# Side-chain swaps in a nanobody against a TIGR04076 family protein

A tryptophan in a loop is the most distinctive residue of this site on the target, a TIGR04076 family protein. Beside it lie strands bearing a mix of hydrophobic and charged side chains. The binder is a nanobody of 117 residues. Every structure and binding effect described here is computed, not measured.

Target sequence: MANEILAVEAKVLSQKGSCALGHKVGDVVKFTEYGVEGQICIHALYSMLPAVFAMLFDAHFPWLDNPDVKTHACPDAHNPVVFEISRIRKA

Starting nanobody: EVQLVESGGGLVQTGGSLRLSCTASGSISDLFHMGWYRQVPGTQYELVAGILDDGITNYEDSVKGRFTISRDNAKNTLYLQMNSLKPEDTGMYYCAGAPEGSDRLSWGQGTQVTVSS

Predicted structure:
């Protein structure tokens, strides 16, 4: 039995080259039904929002072994920032 | 699809050490990032330590200085050396990884780590 979903977090896993926003490995952006906490490059944000929205509302993407965690690369073809996107659950 | 298999879990006393291993069905050199997650069932998965194909690592604050992630492409294995273990480290530990550009994070079946007080 999985506990209630409280949020979705995007955590920077990798950053190759230079990122204009200055994202660093370990940076976290938190999404709830009330808003977004933290700073994120607008291009990365718009590319991840469909997955984030779905994960907030308990979606199970059929290609994932674990529906609670996925990876996501921002759309920068040369210097992508890669995020871990994960569901945060009540303790 | 990549299959990952963990081993090395068990029961250990507070202050003890364990070394977790994870082997892949394919070469781990094809995986851009790998990591160790832990979970108390029903709660979220916590990324304990991550490592990229170029060796850059990331650790959760609560394990910094105590845990070390490494990957050995020659042995096709990802490791987590866990020292100075605490009861709060108790959980199911999973190896996970993904190729570059992939949104598909592959997971092992997990290995239990129990730290007794």
């Amino acid at each position: 039995m999985a506990n209630e979903i409280l949020a979705v977090e995007a955590k920077v896993l990798s950053q190759k080259g230079s990122c204009a926003l200055g994202h660093k490995v370990g940076d976290v952006v938190k999404f709830t039904e009330y808003g977004v906490e933290g700073q994120i490059c607008i291009h990365a944000l718009y590319s991840m929002l469909p997955a984030v929205f779905a994960m907030l509302f308990d979606a199970h993407f059929p290609w994932l072994d674990n529906p609670d965690v996925k990876t996501h690369a921002c759309p920068d073809a040369h210097n992508p920032v890669v995020f871990e996107i994960s569901r945060i659950r009540k303790a | 699809e990549v299959q990952l298999v963990e081993s090395g879990g068990g029961l250990v006393q507070t202050g003890g050490s364990l070394r977790l291993s994870c082997t892949a069905s394919g070469s781990i050199s094809d995986l851009f990032h790998m990591g160790w997650y832990r979970q108390v069932p029903g709660t979220q998965y916590e990324l304990v330590a991550g490592i990229l194909d170029d060796g850059i690592t990331n650790y959760e604050d609560s394990v910094k200085g105590r845990f070390t992630i490494s990957r050995d492409n020659a042995k096709n294995t990802l490791y987590l050396q866990m020292n100075s273990l605490k009861p709060e480290d108790t959980g199911m530990y999973y190896c996970a990884g993904a190729p570059e550009g992939s949104d598909r994070l592959s997971w092992g079946q997990g290995t239990q780590v129990t730290v007794s007080s």

Residues are numbered sequentially along each chain, without an antibody numbering scheme. At the start, the binder's CDR3 meets the target's Trp63 and Val69 to Thr71, while CDR1 and CDR2 reach the target's Leu13, Ser14, Lys16 and Val25. Framework residues cover the target's Asn66, Val69, Glu84 and Ile88. All swaps are in the binder, and each design is built on and compared with the incumbent, the best design so far.

## 1. Position 105

Isoleucine in place of Leu105 makes predicted binding weaker. This CDR3 leucine rests against the target's Val69, whereas the variant cannot be placed reliably on the target. The two side chains are similarly hydrophobic, but isoleucine branches next to the backbone, so shape may matter here.

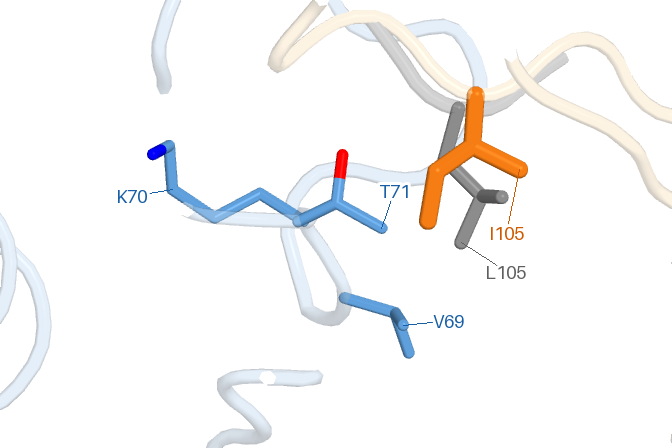
Isoleucine in place of Leu105 near the target's Val69, Lys70 and Thr71, with the old side chain gray, the new one orange and target residues blue. In every panel, a dashed line is a polar contact in that particular model; a bond that most other predictions lack is treated as absent in the text.

## 2. Positions 103 and 105

With tyrosine in place of Asp103 and valine in place of Leu105, the design is predicted to bind worse. Asp103, in CDR3, forms a salt bridge with the target's Lys70 and a hydrogen bond with its Trp63. Tyrosine lacks the charge, and valine is shorter than leucine. No dependable binding arrangement emerges, and either swap could be responsible.

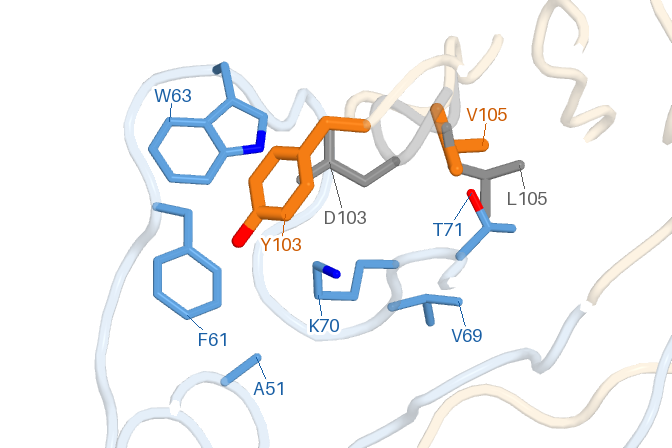
Tyrosine in place of Asp103 and valine in place of Leu105, laid onto the earlier pose near the target's Trp63, Val69, Lys70 and Thr71.

## 3. Positions 56 and 104

Glutamate in place of Ile56, together with asparagine in place of Arg104, comes out far ahead in the prediction. In CDR3, Arg104 lay against the target's Trp63 and hydrogen-bonded to its backbone. Asn104 bonds to the backbone of both Trp63 and Asp65 and touches Leu64 between them, suggesting that a short amide fits this target loop well.

Nearby, the binder's Asp103 gains a backbone-to-backbone hydrogen bond with the target's Thr71, which Leu105 now also touches, while the binder's Trp107 leaves Asp65. In CDR2, Ile56 had no lasting contact and Glu56 only grazes the target's Val25. The contacts point toward position 104, though the swaps are not separated here. Both carry forward in the new incumbent.

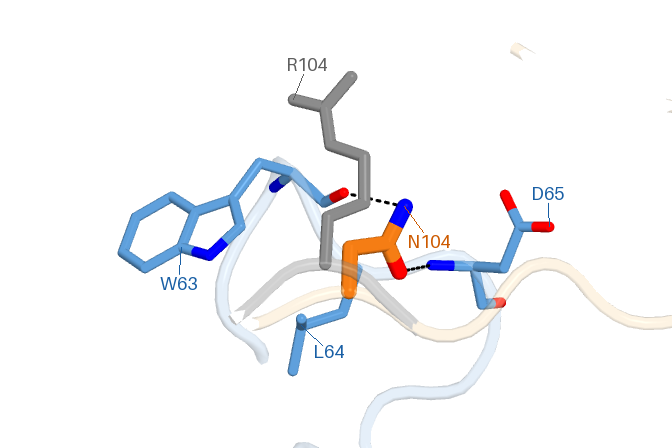
Asparagine in place of Arg104 beside the target's Trp63, Leu64 and Asp65.

## 4. Position 105

Threonine in place of Leu105 is predicted to destabilize the complex greatly. Leucine lies against the target's Val69 and Thr71, but threonine loses Val69 and merely brushes Asp65 and Thr71. It is probably too short and polar to cover the valine, and it shares isoleucine's early branch.

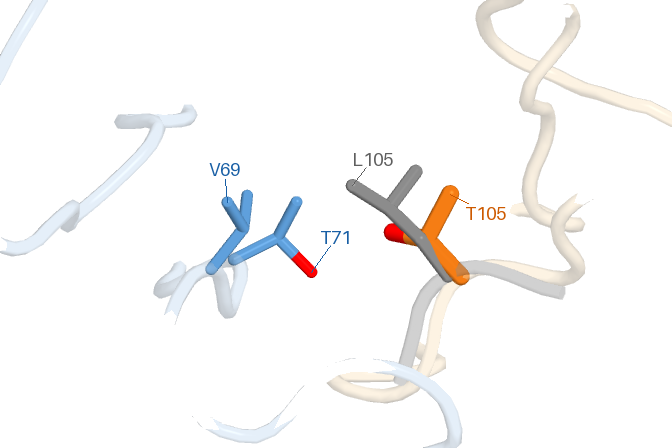
Threonine in place of Leu105 with the target's Val69 and Thr71.

## 5. Positions 33 and 103

The pairing of leucine in place of His33 and asparagine in place of Asp103 is predicted to be about neutral. In CDR1, histidine sits against the target's Leu13, while leucine only skims Leu13 and Val82. Asn103 keeps the backbone bond to the target's Thr71 but gives up Lys70 and Trp63, and the binder's Leu105 slips off Val69.

The contacts do not explain why these losses cost so little. The swaps may offset each other, or an aspartate-sized residue may suffice at 103. The incumbent stays.

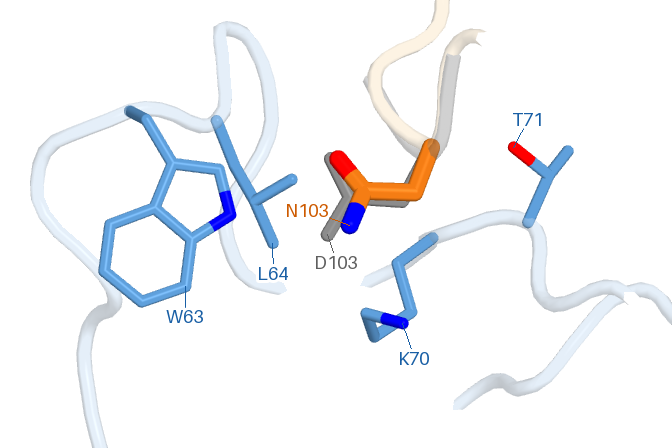
Asparagine in place of Asp103 among the target's Trp63, Leu64, Lys70 and Thr71.

## 6. Positions 32 and 103

Predicted binding is much weaker with glutamine in place of Phe32 and tryptophan in place of Asp103. The CDR1 phenylalanine covers the target's Ser14 and Lys16, whereas glutamine makes only glancing contact with them and Val82. Trp103 still touches the target's Lys70 and bonds to Thr71, but has neither the salt bridge nor the bond to Trp63.

The binder's Asn104 also loses its bond to the Trp63 backbone, perhaps displaced by its bulky neighbor. A new contact between the binder's Leu47 and the target's Glu84 does not compensate. Either swap may account for the drop.

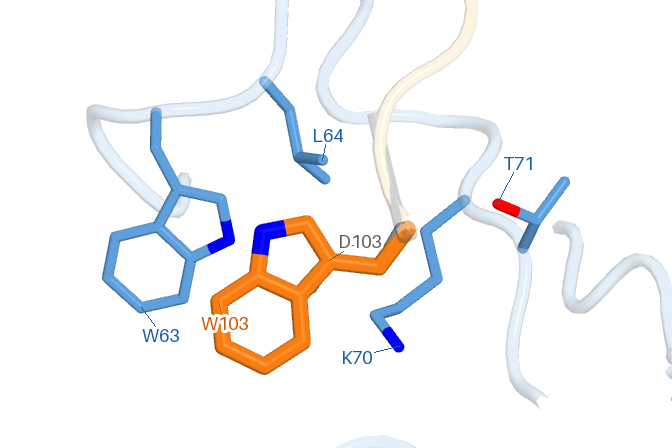
Tryptophan in place of Asp103 with the target's Trp63, Leu64, Lys70 and Thr71.

## 7. Positions 58 and 104

Tyrosine in place of Asn58, combined with lysine in place of Asn104, comes out behind in the prediction. In CDR2, Asn58 touches only the target's Val25, while tyrosine extends to Gly26 and Lys11 and hydrogen-bonds to the latter. Lys104 leans on the target's Trp63 and forms a salt bridge with Asp65, but abandons the bonds to the loop's backbone. That loss may outweigh the broader contact at 58.

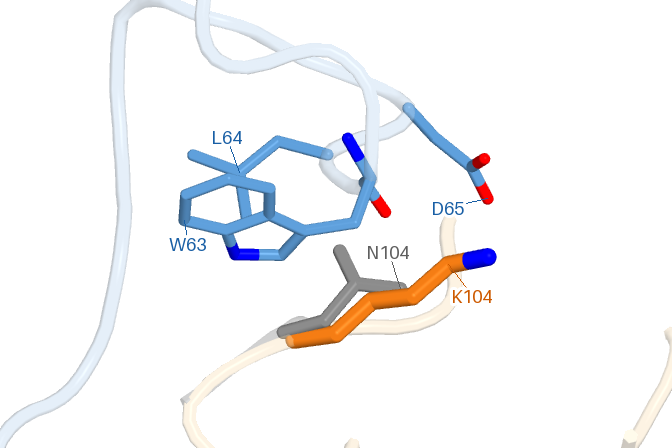
Lysine in place of Asn104 beside the target's Trp63, Leu64 and Asp65.

## 8. Position 105

Aspartate in place of Leu105 is predicted to be strongly deleterious. Leucine's contacts with the target's Val69 and Thr71 give way to an uncertain placement of the binder. Burying a carboxylate against valine would cost hydration with little in return, which fits a need for leucine's shape and hydrophobicity.

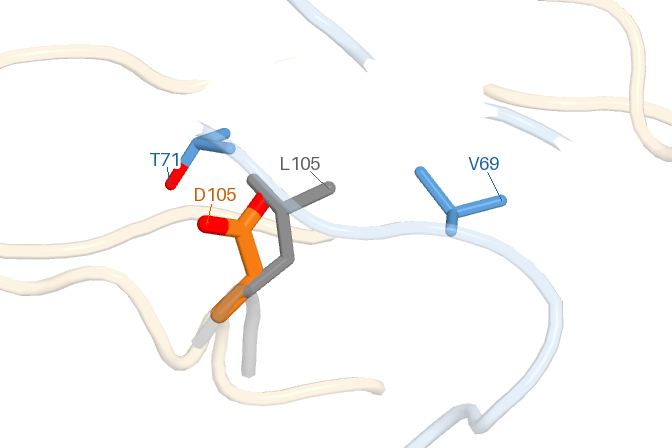
Aspartate in place of Leu105 with the target's Val69 and Thr71.

## 9. Positions 54 and 102

A design with leucine in place of Asp54 and asparagine in place of Ser102 is predicted to bind far worse. Asp54, in CDR2, has no persistent partner, while the CDR3 serine hydrogen-bonds through its backbone to the target's Thr71. The variant has no trustworthy modelled complex. Either swap might disturb a loop's shape, but the contacts cannot say.

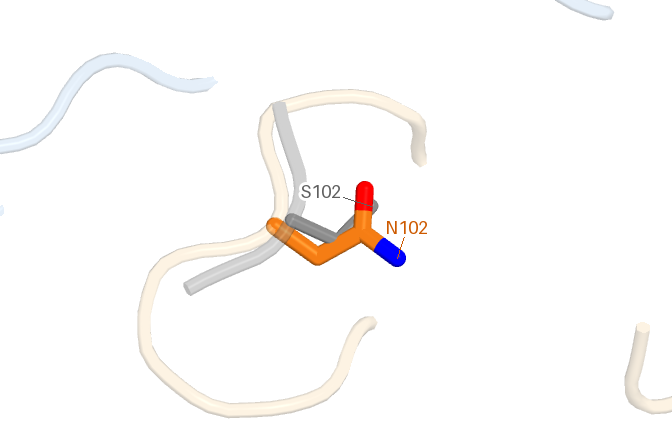
Asparagine in place of Ser102, with no target residue close enough to be drawn.

## 10. Positions 52 and 103

Glycine in place of Leu52 and histidine in place of Asp103 are together predicted to destabilize the complex. Glycine removes the CDR2 side chain that meets the target's Ser14. His103 retains backbone bonding to the target's Thr71 but loses Lys70 and Trp63.

Elsewhere in the binder, Asn104 loses its bond to the target's Trp63, Tyr37 leaves Val69, Phe32 shifts from Lys16 to Val82, and Glu56 settles against Val25. The losses appear to dominate, though neither swap can be singled out.

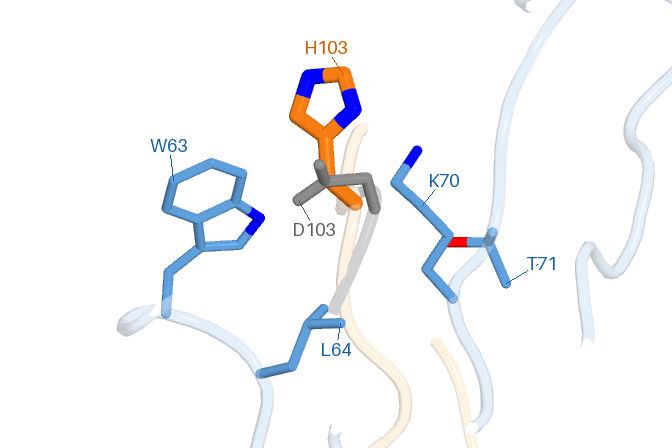
Histidine in place of Asp103 among the target's Trp63, Leu64, Lys70 and Thr71.

## 11. Position 104

On its own, lysine in place of Asn104 gives weaker predicted binding. It keeps contact with the target's Leu64 and forms a salt bridge with Asp65, but the bonds to the backbone of Trp63 and Asp65 disappear. A charge pair on a flexible side chain seems worth less than the amide's close fit. This swap could therefore be enough to explain design 7.

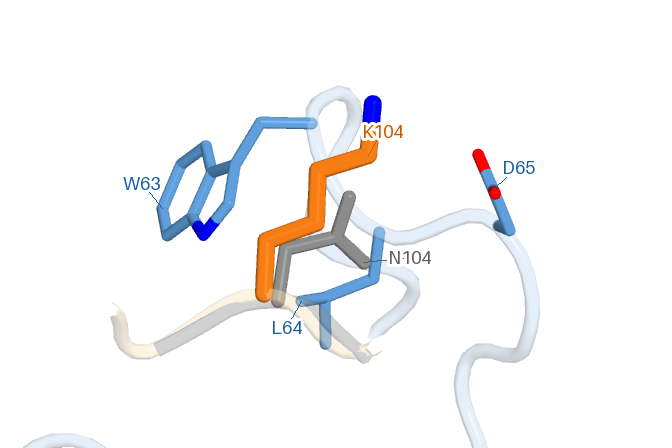
Lysine in place of Asn104 near the target's Trp63, Leu64 and Asp65.

## 12. Positions 33 and 104

With tyrosine in place of His33 and arginine in place of Asn104, the design falls behind in the prediction. Tyrosine meets the target's Leu13, as histidine does, and the binder's Phe32 gains Val82. Arginine resumes its original hold on the target's Trp63, without Leu64 or the Asp65 backbone.

The binder's Asp103 and Leu105 lose their links to the target's Thr71, Tyr45 leaves Val69, and Trp107 returns to Asp65. This largely reverses the CDR3 changes of design 3, suggesting that asparagine helps seat its neighbors, although tyrosine's share is unknown.

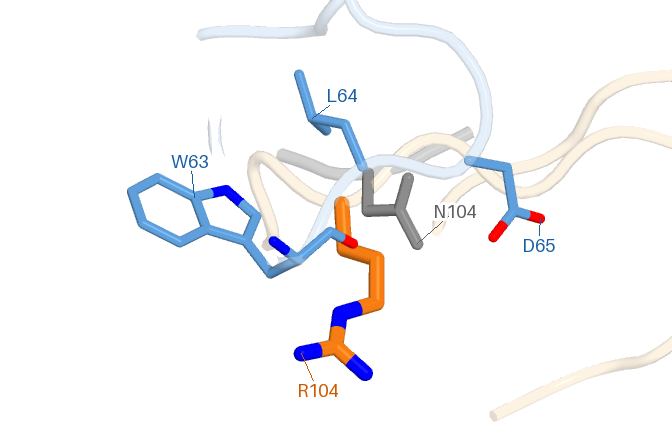
Arginine in place of Asn104 beside the target's Trp63, Leu64 and Asp65.

## 13. Position 33

Phenylalanine in place of His33 is predicted to stabilize the complex. Both rings lie against the target's Leu13, and the binder's Phe32 now also reaches Val82. A nonpolar ring plausibly suits this hydrophobic patch better than histidine. Leucine and tyrosine were tried here only alongside other swaps, so their own effects remain open. Phe33 joins the incumbent.

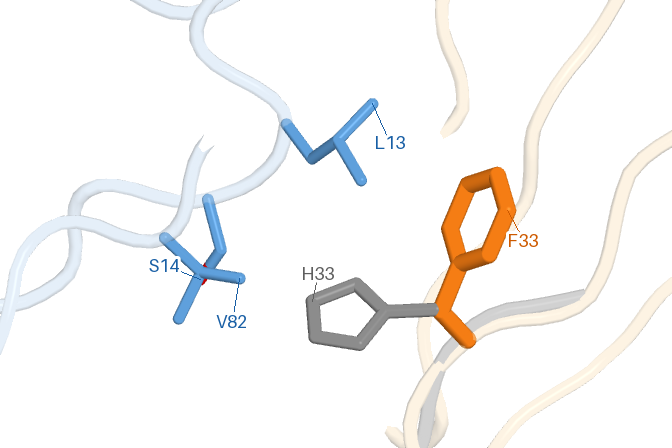
Phenylalanine in place of His33 with the target's Leu13, Ser14 and Val82.

## 14. Position 104

In the Phe33 background, lysine in place of Asn104 is predicted to be deleterious. Asparagine hydrogen-bonds to the target's Asp65 and to the loop backbone at Trp63 and Asp65, and touches Leu64. Lysine exchanges these for contact with Trp63 and the Asp65 salt bridge, again apparently a poor trade.

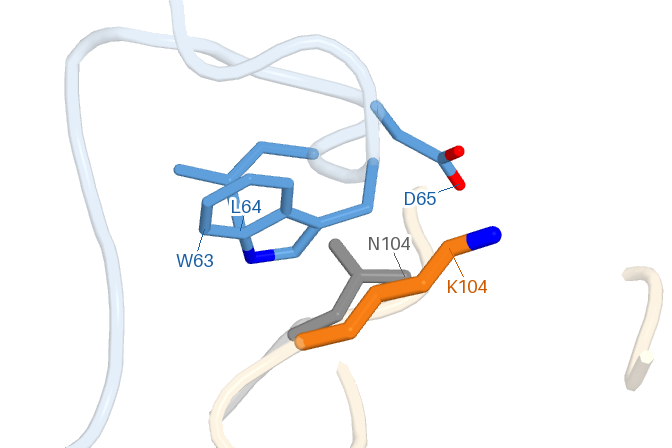
Lysine in place of Asn104 with the target's Trp63, Leu64 and Asp65.

## 15. Positions 58 and 98

Predicted binding is stronger with isoleucine in place of Asn58 and valine in place of Ala98. Isoleucine widens the contact from the target's Val25 to Lys11 and Gly26, probably using the lysine's hydrocarbon stem as a nonpolar surface. In CDR3, Ala98 had no regular contact and Val98 just reaches the target's Thr71, while the binder's Leu105 shifts from Thr71 to Lys70. Position 58 shows the clearer gain in contact, but the credit cannot be divided. Both swaps enter the incumbent.

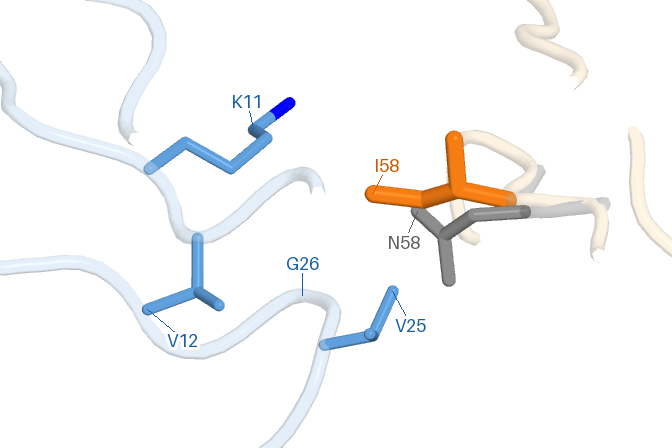
Isoleucine in place of Asn58 near the target's Lys11, Val12, Val25 and Gly26.

## 16. Positions 53 and 103

Glutamate in place of Asp53, with leucine in place of Asp103, comes out far behind in the prediction. The CDR2 aspartate forms a salt bridge with the target's Lys16, which the longer glutamate scarcely contacts despite having the same charge. Leu103 loses the bonds to the target's Trp63, Lys70 and Thr71, and only brushes Leu64 and Thr71. The binder's Asn104 trades its bond to the Trp63 backbone for one to Asp65. Losing both lysine pairings at once may explain the size of the drop.

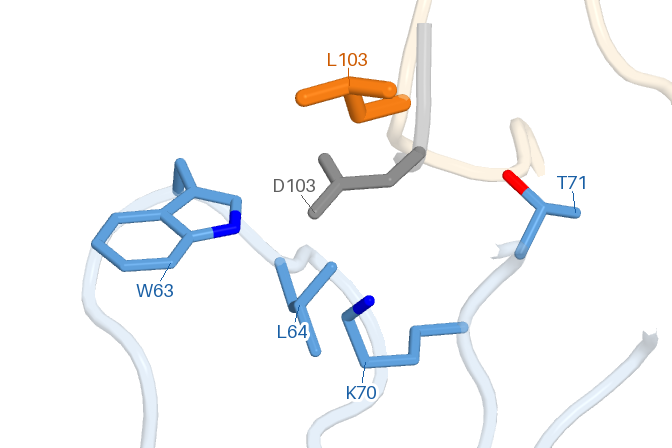
Leucine in place of Asp103 among the target's Trp63, Leu64, Lys70 and Thr71.

## 17. Position 32

With arginine in place of Phe32, the nanobody is predicted to bind worse. The ring lies against the target's Ser14 and Val82, whereas arginine leaves both and hydrogen-bonds to Thr71. Like glutamine in design 6, this flexible polar side chain seems a poor substitute for an aromatic surface.

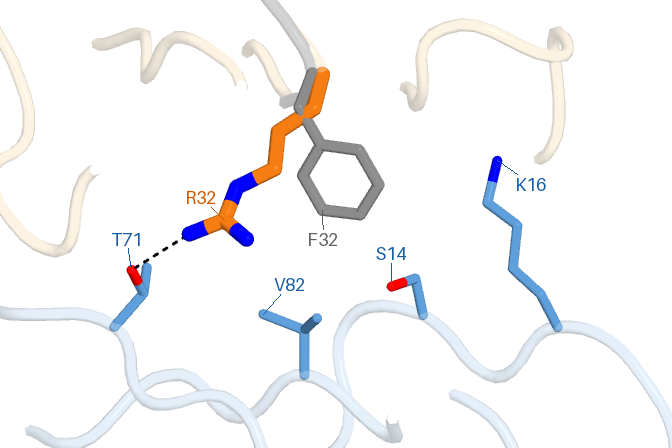
Arginine in place of Phe32 with the target's Ser14, Lys16, Thr71 and Val82.

## What the predictions favor

Design 15 is the best overall, with a confidently modelled interface and far stronger predicted binding than the start. It carries Phe33, Glu56, Ile58, Val98 and Asn104.

Final nanobody: EVQLVESGGGLVQTGGSLRLSCTASGSISDLFFMGWYRQVPGTQYELVAGILDDGETIYEDSVKGRFTISRDNAKNTLYLQMNSLKPEDTGMYYCAGVPEGSDNLSWGQGTQVTVSS

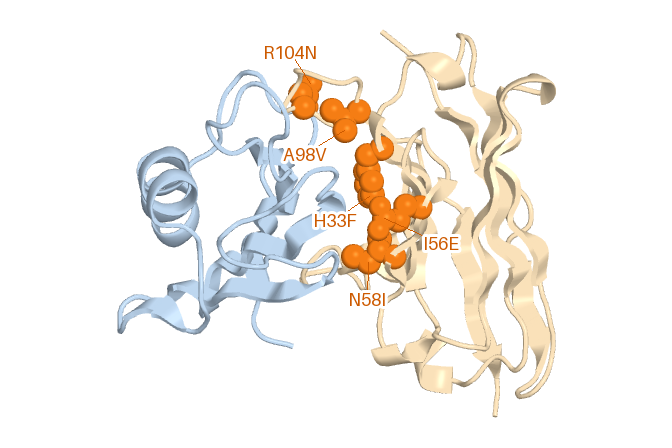
The whole final complex, with the target pale blue, the binder pale orange and the side chains that differ from the start as orange spheres.

In CDR3, the predictions favor asparagine at 104 to bond with the backbone of the target's Trp63 loop, and leucine at 105 to cover the target's Val69. They favor keeping Ser102 and Asp103, which engage the target's Thr71 and, through the aspartate, Lys70 and Trp63. Neither position was varied alone, and asparagine at 103 is tolerated in one pairing.

In CDR1 and CDR2, they favor phenylalanines at 32 and 33 over the target's Leu13, Ser14 and Val82. With less certainty, they favor Leu52 against the target's Ser14, Asp53 for its Lys16, and a hydrophobic residue at 58 over its Val25. The binder's Tyr37, Gln44, Tyr45 and Trp107 supply framework contacts but are untested.

The swaps to avoid, on these predictions, are long basic residues at 104, polar or early-branching residues at 105, flexible polar residues at 32 and probably bulky or hydrophobic residues at 103. At this site, a new salt bridge or hydrogen bond is not predicted to repay the loss of a well-fitting side chain.